Residue changes in a 71-residue minibinder against an Lrp/AsnC ligand binding domain

The target is an Lrp/AsnC ligand binding domain-containing protein from Phyllobacteriaceae.

Target sequence: MKPVFVQLRCQPGKTYEVADALYKREIASELYSTSGDYDLLLKVYIEDGVDVGKFINDNVANIPGIVRSLTTLTFRAF

Starting minibinder, the first baseline: MSDREALALLMELVIPKLRAEGMKIFPDSNMALARAMGLEALEDMKRKGIELTEENIREYMAGVSVQTVEN

Co-folded model of the target and the binder:
Amino acid sequence: MKPVFVQLRCQPGKTYEVADALYKREIASELYSTSGDYDLLLKVYIEDGVDVGKFINDNVANIPGIVRSLTTLTFRAF
Amino acid sequence: MSDREALALLMELVIPKLRAEGMKIFPDSNMALARAMGLEALEDMKRKGIELTEENIREYMAGVSVQTVEN
């Protein structure tokens, strides 16, 4: 498994509803409230070989109240 | 070096990689990301038994590539 980081921008007044949905889906290893360009920072462990973009679209980005998301992946050569 | 010192250096090295992906400024949301990435790198170095020295941290991060994807 590898960690993937997702920043979420939520509709005004929807951040708690989105956070609750993430908790109920039990996919977040860590979830933080932030300010600036994004409202939430999510850490997710994803199995090796899984299409990360598809996983995030299917399990995160479809939650009502999310305006946009940015996924950050890290790679090590070895 | 201490875990705190190692995390600080890891964060310093993560930030340019995020800038290369288009993060021009670092408000709380982007600083929180850099810290989370630094902590993960720190824990990975420990799991691999890599001694926390400036040289090893720079070598570790030289082998890291970062990609961002908008959904």

Every structure and every outcome below comes from a structure prediction model, and none has been tested at the bench.

The first variant carries p.Pro27Gly and p.Leu33Ala. In the baseline, Pro27 sits in the loop before the binder's second helix and packs on target Gly36, while Leu33, on that helix, packs on target Phe5, Gln7 and Thr72. Predicted binding is weaker, so the baseline stands. Gly27 has no steady contact with the target, and Ala33 keeps only Gln7. Binder Thr68 also loses its packing on target Leu70. Both new side chains are smaller, which probably leaves less nonpolar surface buried, though the pair cannot be separated.

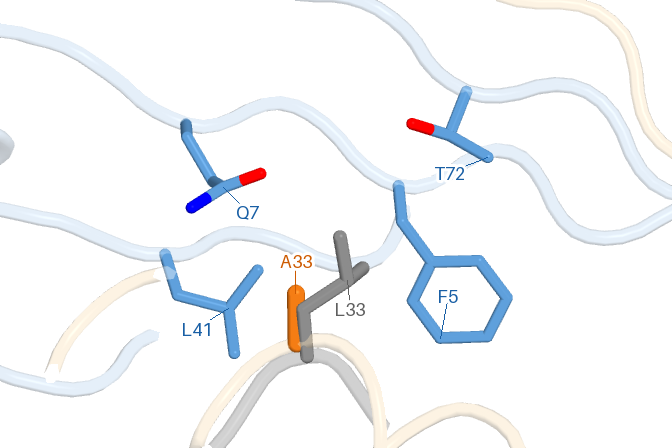
Close-up of p.Leu33Ala, with the old side chain in gray, the new one in orange and target residues Phe5, Gln7, Leu41 and Thr72 in blue. The close-ups each come from a single predicted structure, whose polar contacts are dashed; the text follows the consensus of the predictions, so the two can differ.

The next variant combines p.Glu40Phe and p.Gly63Tyr. Glu40, on helix 2, packs on target Pro3 and Phe5 and forms a salt bridge with target Lys43. Gly63, in helix 3, pairs backbone to backbone with target Ala77. This variant is also predicted to bind more weakly than the baseline, which is kept. Phe40 packs on Pro3 and Tyr45, and Tyr63 keeps the backbone hydrogen bond to Ala77. A likely cost is at position 40, where an uncharged ring cannot replace the salt bridge to Lys43.

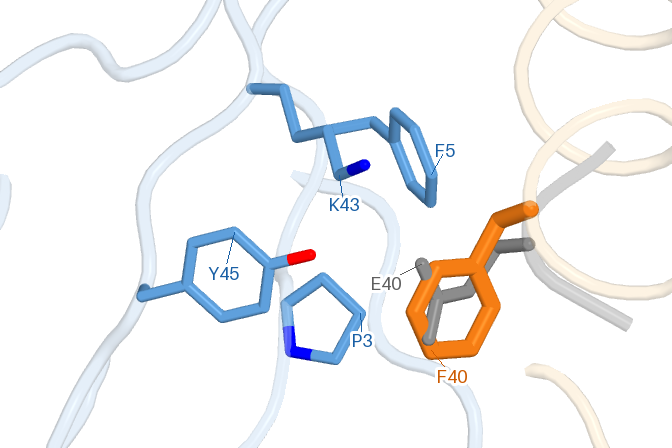
Close-up of p.Glu40Phe with target residues Pro3, Phe5, Lys43 and Tyr45.

Two neighbors on helix 2 change next, p.Leu33Phe and p.Met37Gln. Leu33 touches target Phe5, Gln7 and Thr72, and Met37 packs on Phe5 and Thr72. Predicted binding is much weaker, and the baseline does not change. The model gives no trustworthy placement for this variant, so its new contacts cannot be read. One plausible factor is that glutamine is more polar than methionine and suits the surface of Phe5 less well, but the larger ring at position 33 may matter as much.

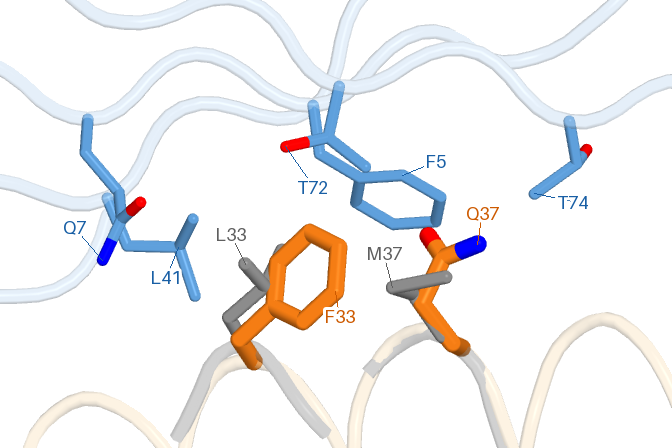
Close-up of p.Leu33Phe and p.Met37Gln, the variant laid onto the earlier design's pose, with target residues Phe5, Gln7, Leu41, Thr72 and Thr74.

Four replacements come together in the following variant: p.Ala32Glu, p.Leu33Tyr, p.Glu40Lys and p.Glu59Arg. Ala32 lies lightly against target Thr34 and Leu41. Leu33 and Glu40 have the contacts already described, and Glu59, on helix 3, has no steady contact with the target. Binding is predicted to be much weaker, and the baseline is retained. Again the model settles on no reliable pose. Lys40 would bring a positive charge toward target Lys43 in place of a negative one, a likely penalty, but the other three replacements may contribute.

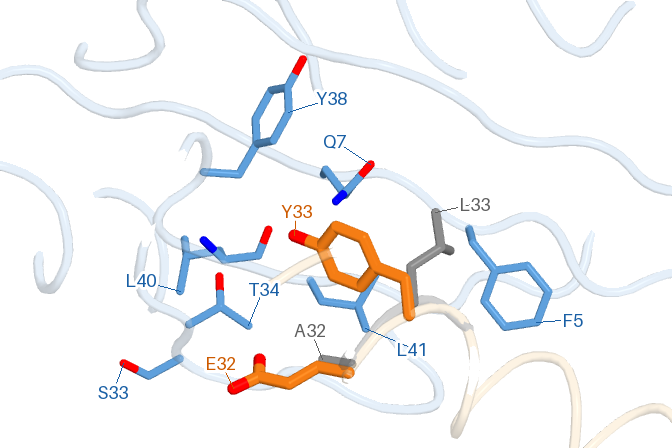
Close-up of p.Leu33Tyr and p.Ala32Glu, the variant laid onto the earlier design's pose, with target residues Phe5, Gln7, Ser33, Thr34, Tyr38, Leu40 and Leu41.

Next come p.Asp28Glu and p.Thr68Ile. Asp28, at the start of helix 2, only grazes target Ser35. Thr68, on the binder's strand, packs on target Leu70 and Thr72. Predicted binding is stronger, and this variant becomes the baseline, carrying Glu28 and Ile68 forward. The Glu28 side chain now hydrogen-bonds to the backbone of Ser35, Ile68 packs on the same two residues as before, and binder Gln67 gains packing on target Leu73. Isoleucine is more nonpolar than threonine, which probably suits Leu70, but the longer acid at position 28 may share the credit.

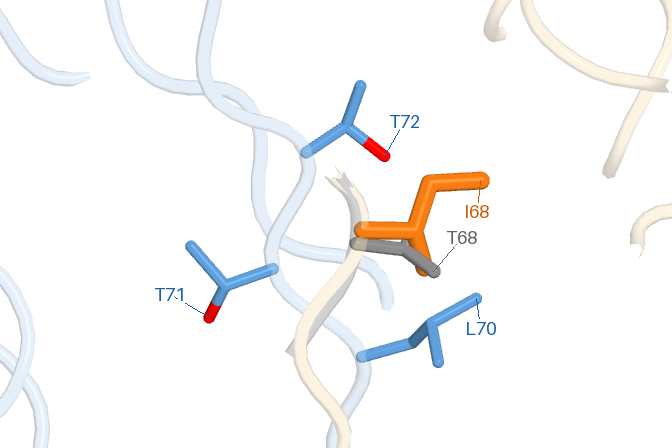
Close-up of p.Thr68Ile with target residues Leu70, Thr71 and Thr72.

Position 28 changes again in a variant with p.Glu28Arg and p.Val66Thr. Glu28 holds the backbone of target Ser35 through its side chain, and Val66, on the strand, lies lightly against target Thr72 and Leu73. The prediction is weaker binding, so Glu28 and Val66 stay. Arg28 is still near Ser35 but has no hydrogen bond to it, while Thr66 makes light contact with Thr72, Leu73 and Thr74. The lost hydrogen bond is the clearest change and may explain the result.

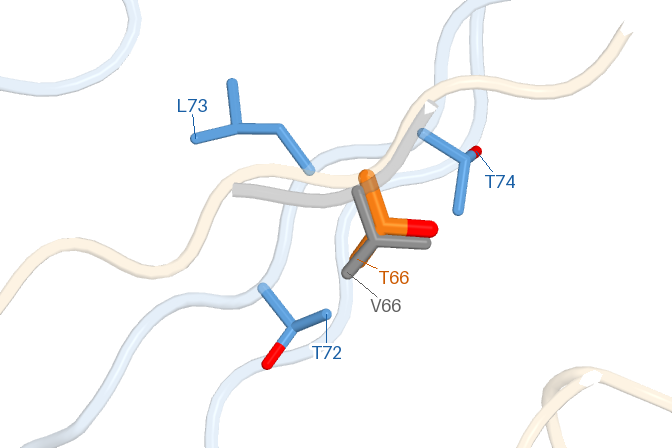
Close-up of p.Val66Thr with target residues Thr72, Leu73 and Thr74.

The variant with p.Val64Arg and p.Val66Met alters two strand positions. Val64 sits lightly beside target Phe75 and Arg76, and Val66 beside Thr72 and Leu73. Here predicted binding is much weaker than the baseline, which remains in place. Arg64 lies near Phe75, Arg76 and Ala77, and Met66 packs on Thr74. Elsewhere, Glu28 loses its hydrogen bond to Ser35, Leu33 its packing on Thr72, and Tyr60 its packing on Arg76. Placing a positive charge beside target Arg76 is a likely problem, although Met66 could also be disruptive.

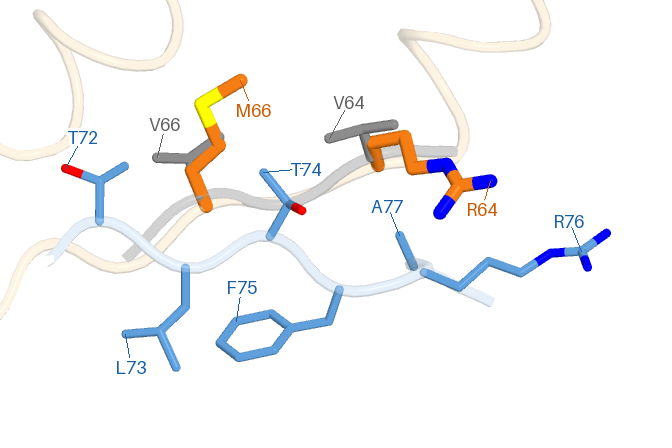
Close-up of p.Val64Arg and p.Val66Met with target residues Thr72, Leu73, Thr74, Phe75, Arg76 and Ala77.

Now p.Leu18His is joined by p.Val66Phe. Leu18, on helix 1, lightly touches target Thr72, as does Val66, which also touches Leu73. Predicted binding is much weaker, and neither replacement is kept. This happens despite new local contacts: His18 hydrogen-bonds to and packs on Thr72, and Phe66 packs on Thr72 and Thr74. Meanwhile Glu28 loses its bond to the Ser35 backbone, and Ser29 loses two hydrogen bonds, one from its backbone to target Gln7 and one from its side chain to the backbone of Asp37. The added bulk may shift the binder away from these partners.

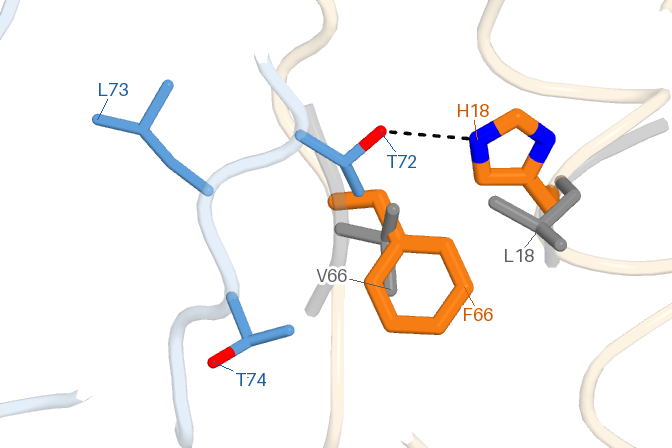
Close-up of p.Val66Phe and p.Leu18His with target residues Thr72, Leu73 and Thr74.

Another four-part variant has p.Gly63Asn, p.Ile68Arg, p.Val69Leu and p.Glu70Thr. Gly63 pairs with the backbone of target Ala77, Ile68 packs on Leu70 and Thr72, Val69 pairs with the backbone of Thr71, and Glu70 packs on Leu70. The model predicts much weaker binding, leaving the baseline as it was. Arg68 still packs on Leu70 and Thr72 and adds hydrogen bonds to Gln7 and Thr72. Asn63 and Leu69 keep their backbone pairings, and Leu69 also packs on Leu73. Thr70 makes only light contact, and Leu33 loses Thr72. A charged side chain in place of Ile68 is probably a poor match for Leu70, but no single replacement can be blamed.

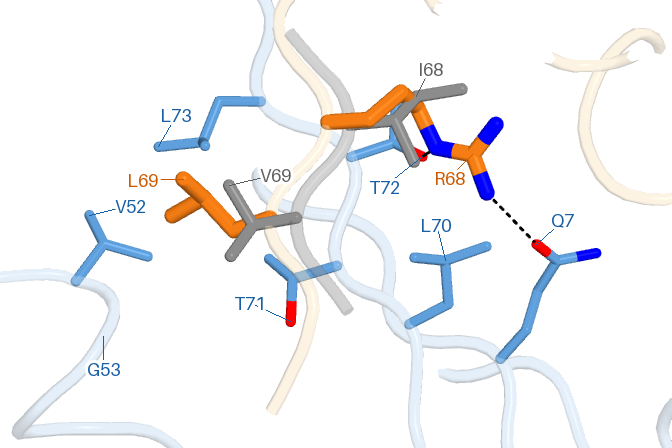
Close-up of p.Ile68Arg and p.Val69Leu with target residues Gln7, Val52, Gly53, Leu70, Thr71, Thr72 and Leu73.

The next pair is p.Glu40Asp and p.Val69Ile. In the current baseline Glu40 packs on target Pro3, forms the salt bridge with Lys43 and hydrogen-bonds to Tyr45, while Val69 pairs with the backbone of Thr71. Binding is predicted to be stronger, so Asp40 and Ile69 join the baseline. Asp40 gives up Tyr45 but keeps the salt bridge and packs on both Pro3 and Phe5. Ile69 keeps its backbone pairing and adds packing on Leu73. Glu28 gains a hydrogen bond to Ser35, whereas Asn71 loses one to Thr71. The extra nonpolar surface of Ile69 is a reasonable explanation, with any share due to Asp40 unresolved.

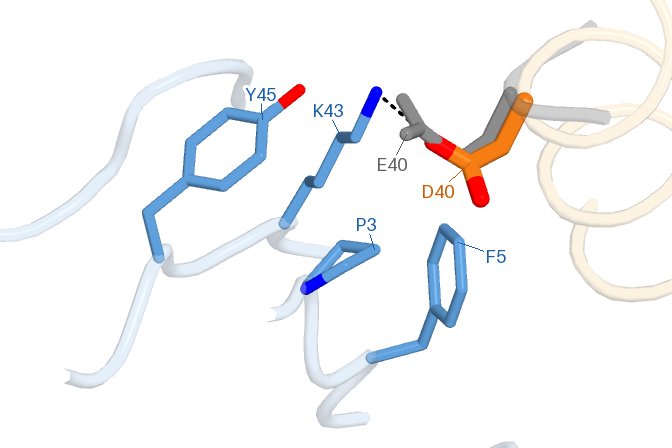
Close-up of p.Glu40Asp with target residues Pro3, Phe5, Lys43 and Tyr45.

In the variant with p.Asp44Glu and p.Gln67Glu, the first position is on helix 2, where Asp44 lies lightly near target Arg76. The second is on the strand, where Gln67 pairs with the backbone of Leu73. Predicted binding is weaker, and the baseline is unchanged. Glu44 has no steady contact, and Glu67 preserves the backbone pairing. Ser29 gains packing on Gly36, but binder Glu43 now sits near target Glu30. Those two negative charges should repel, a possible reason for the loss.

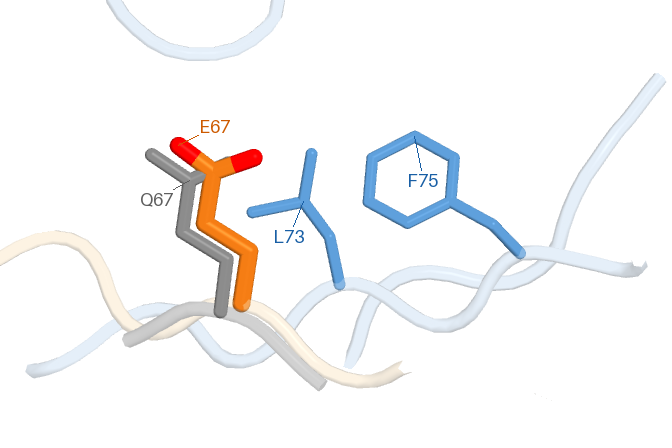
Close-up of p.Gln67Glu with target residues Leu73 and Phe75.

Four positions then change at once: p.Met23Phe, p.Ile25Val, p.Val66Leu and p.Ile68Gly. Met23 and Ile25 lie in the loop before helix 2, the first lightly touching target Gln7 and Leu70, the second Asp37. Val66 lies lightly against Thr72, Leu73 and Thr74, and Ile68 packs on Leu70 and Thr72. Predicted binding is much weaker, so all four original residues remain. Phe23 packs on Leu70 and Leu66 on Thr74, but Val25 has no steady contact and Gly68 only grazes Thr71 and Thr72. Binder Arg47 also comes close to target Arg76. Glycine has no side chain to cover Leu70, which probably accounts for part of the loss.

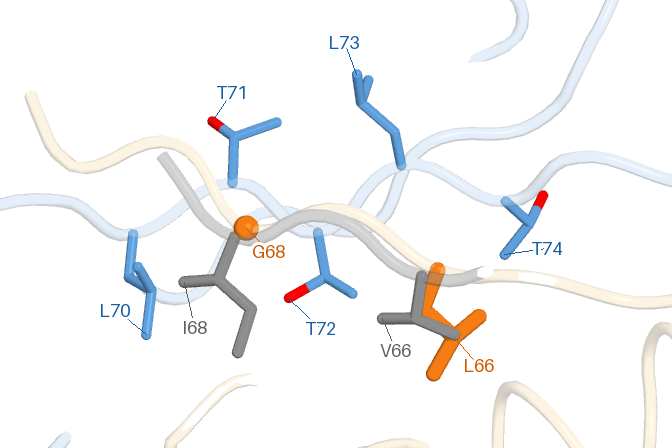
Close-up of p.Val66Leu and p.Ile68Gly with target residues Leu70, Thr71, Thr72, Leu73 and Thr74.

The strand changes again with p.Val66Gln and p.Ile69Met. Val66 has its light contacts with target Thr72, Leu73 and Thr74, and Ile69 pairs with the backbone of Thr71 while packing on Leu73. The outcome is much weaker predicted binding, and the baseline holds. No dependable pose emerges, so the contacts cannot explain the result. The more polar glutamine may suit this position less well than valine, but Met69 is an equally open possibility.

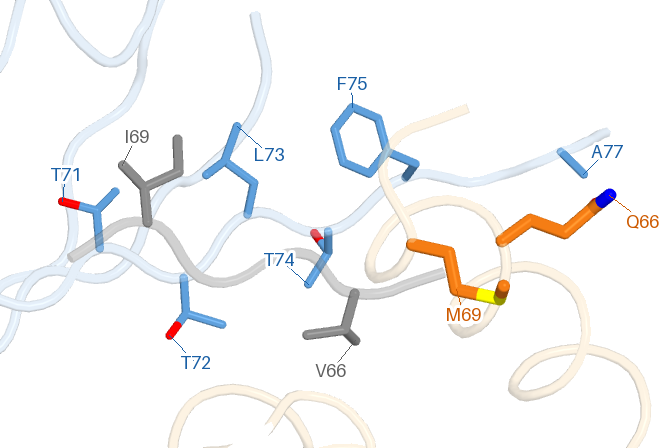
Close-up of p.Ile69Met and p.Val66Gln, the variant laid onto the earlier design's pose, with target residues Thr71, Thr72, Leu73, Thr74, Phe75 and Ala77.

The following variant contains p.Ile25Asp, p.Pro27Asp, p.Ala36Val and p.Ser65His. Ile25 lightly touches target Asp37, and Pro27 touches Gly36 and Asp37. Ala36, on helix 2, packs on Phe5. Ser65, on the strand, pairs with the backbone of Phe75 and packs on its side chain. Predicted binding is stronger, and all four replacements enter the baseline. Asp25 has no steady contact. The Asp27 side chain hydrogen-bonds to the backbone of Asp37, despite the like charge of that residue. Val36 reaches Phe5, Tyr32 and Leu41, and His65 keeps its pairing while packing on Phe75 and Ala77. Ser29 also gains packing on Gly36 and a side-chain hydrogen bond to the backbone of Tyr38. The larger nonpolar surface of Val36 likely helps, though the four effects are not separated.

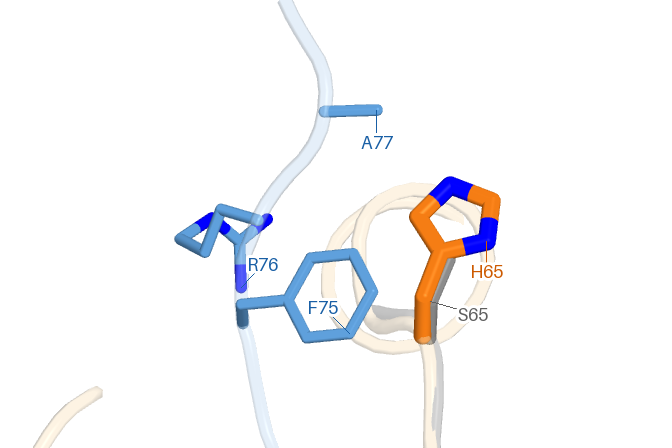
Close-up of p.Ser65His with target residues Phe75, Arg76 and Ala77.

Next, p.Ala32Pro is paired with p.Ile68Val. Ala32 lightly touches target Thr34 and Leu41, and Ile68 packs on Leu70 and Thr72. The variant is predicted to bind more weakly, so the baseline keeps Ala32 and Ile68. Pro32 packs on Thr34, and Val68 packs on the same residues as Ile68. Ser29 gains packing on Asp37, but Asp27 loses all its contacts with that residue, including the hydrogen bond. That loss is the most visible change and may underlie the result.

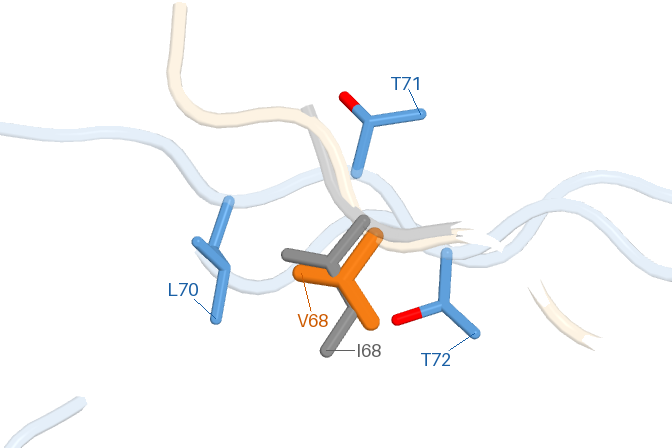
Close-up of p.Ile68Val with target residues Leu70, Thr71 and Thr72.

A further variant has p.Met23His and p.Gln67Val. Met23 lightly touches target Gln7 and Leu70, and Gln67 pairs with the backbone of Leu73. Predicted binding is weaker, and neither replacement is adopted. His23 stays near the same two residues. Val67 keeps the pairing and adds packing on Leu73 and Phe75, while Leu33 gains Leu41. Against this, Ser29 loses its hydrogen bond to the Tyr38 backbone. Those gains and that loss do not clearly explain the outcome.

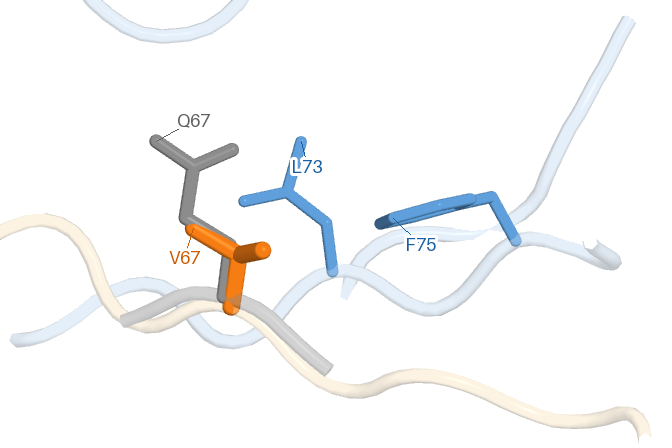
Close-up of p.Gln67Val with target residues Leu73 and Phe75.

The best design overall is therefore the variant that introduced Asp25, Asp27, Val36 and His65, on top of Glu28, Ile68, Asp40 and Ile69 from earlier rounds. Its predicted binding is much stronger than that of the starting design, and the model is confident in its interface.

Best design: MSDREALALLMELVIPKLRAEGMKDFDESNMALARVMGLDALEDMKRKGIELTEENIREYMAGVHVQIIEN

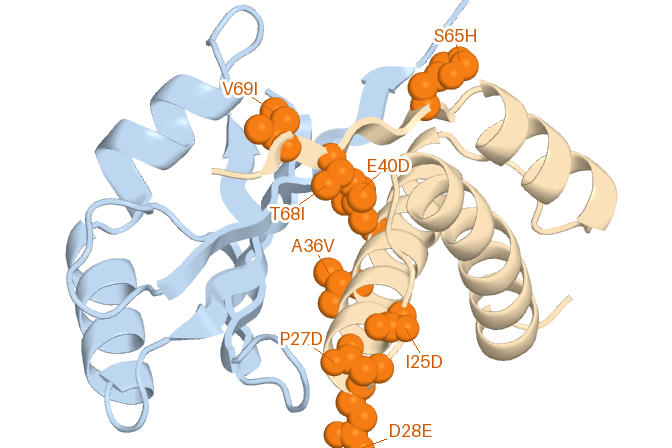
The whole final complex, with the target in pale blue, the binder in pale orange and the side chains that differ from the start as orange spheres.

What this target wants, according to the predictions, is a helix and a strand that do different jobs. On helix 2, the predictions favor nonpolar side chains of moderate size facing target Phe5: Leu33, Val36 and Met37. Variants with alanine, phenylalanine or tyrosine at position 33 all do worse, though always alongside other replacements. Position 40 favors an acid to pair with target Lys43. Both glutamate and aspartate appear in successful baselines, whereas variants with phenylalanine or lysine there lose ground.

At the start of that helix, the target's loop from Ser35 to Tyr38 offers backbone groups for hydrogen bonds. Asp27, Glu28 and Ser29 supply polar side chains that use them, and Ser29 is never varied. Arginine at position 28 and glycine at position 27 appear only in weaker variants.

On the strand, backbone pairing with target Thr71, Leu73 and Phe75 recurs, but it is not enough by itself, since several weaker variants keep it. Isoleucine is favored at position 68 against Leu70 and Thr72; arginine, glycine and valine all occur in weaker variants. Isoleucine also looks suitable at position 69, and His65 is compatible with Phe75 and Ala77. Val66 is best left alone on this evidence: threonine, methionine, phenylalanine, leucine and glutamine all accompany weaker predictions, although none is tested by itself.

The main things to avoid are positive charge near target Lys43 or Arg76, loss of nonpolar cover over Phe5 and Leu70, and added bulk that costs the hydrogen bonds around Ser35 and Asp37. Because every variant combines replacements, these remain predicted preferences, and single replacements would be needed to separate their effects.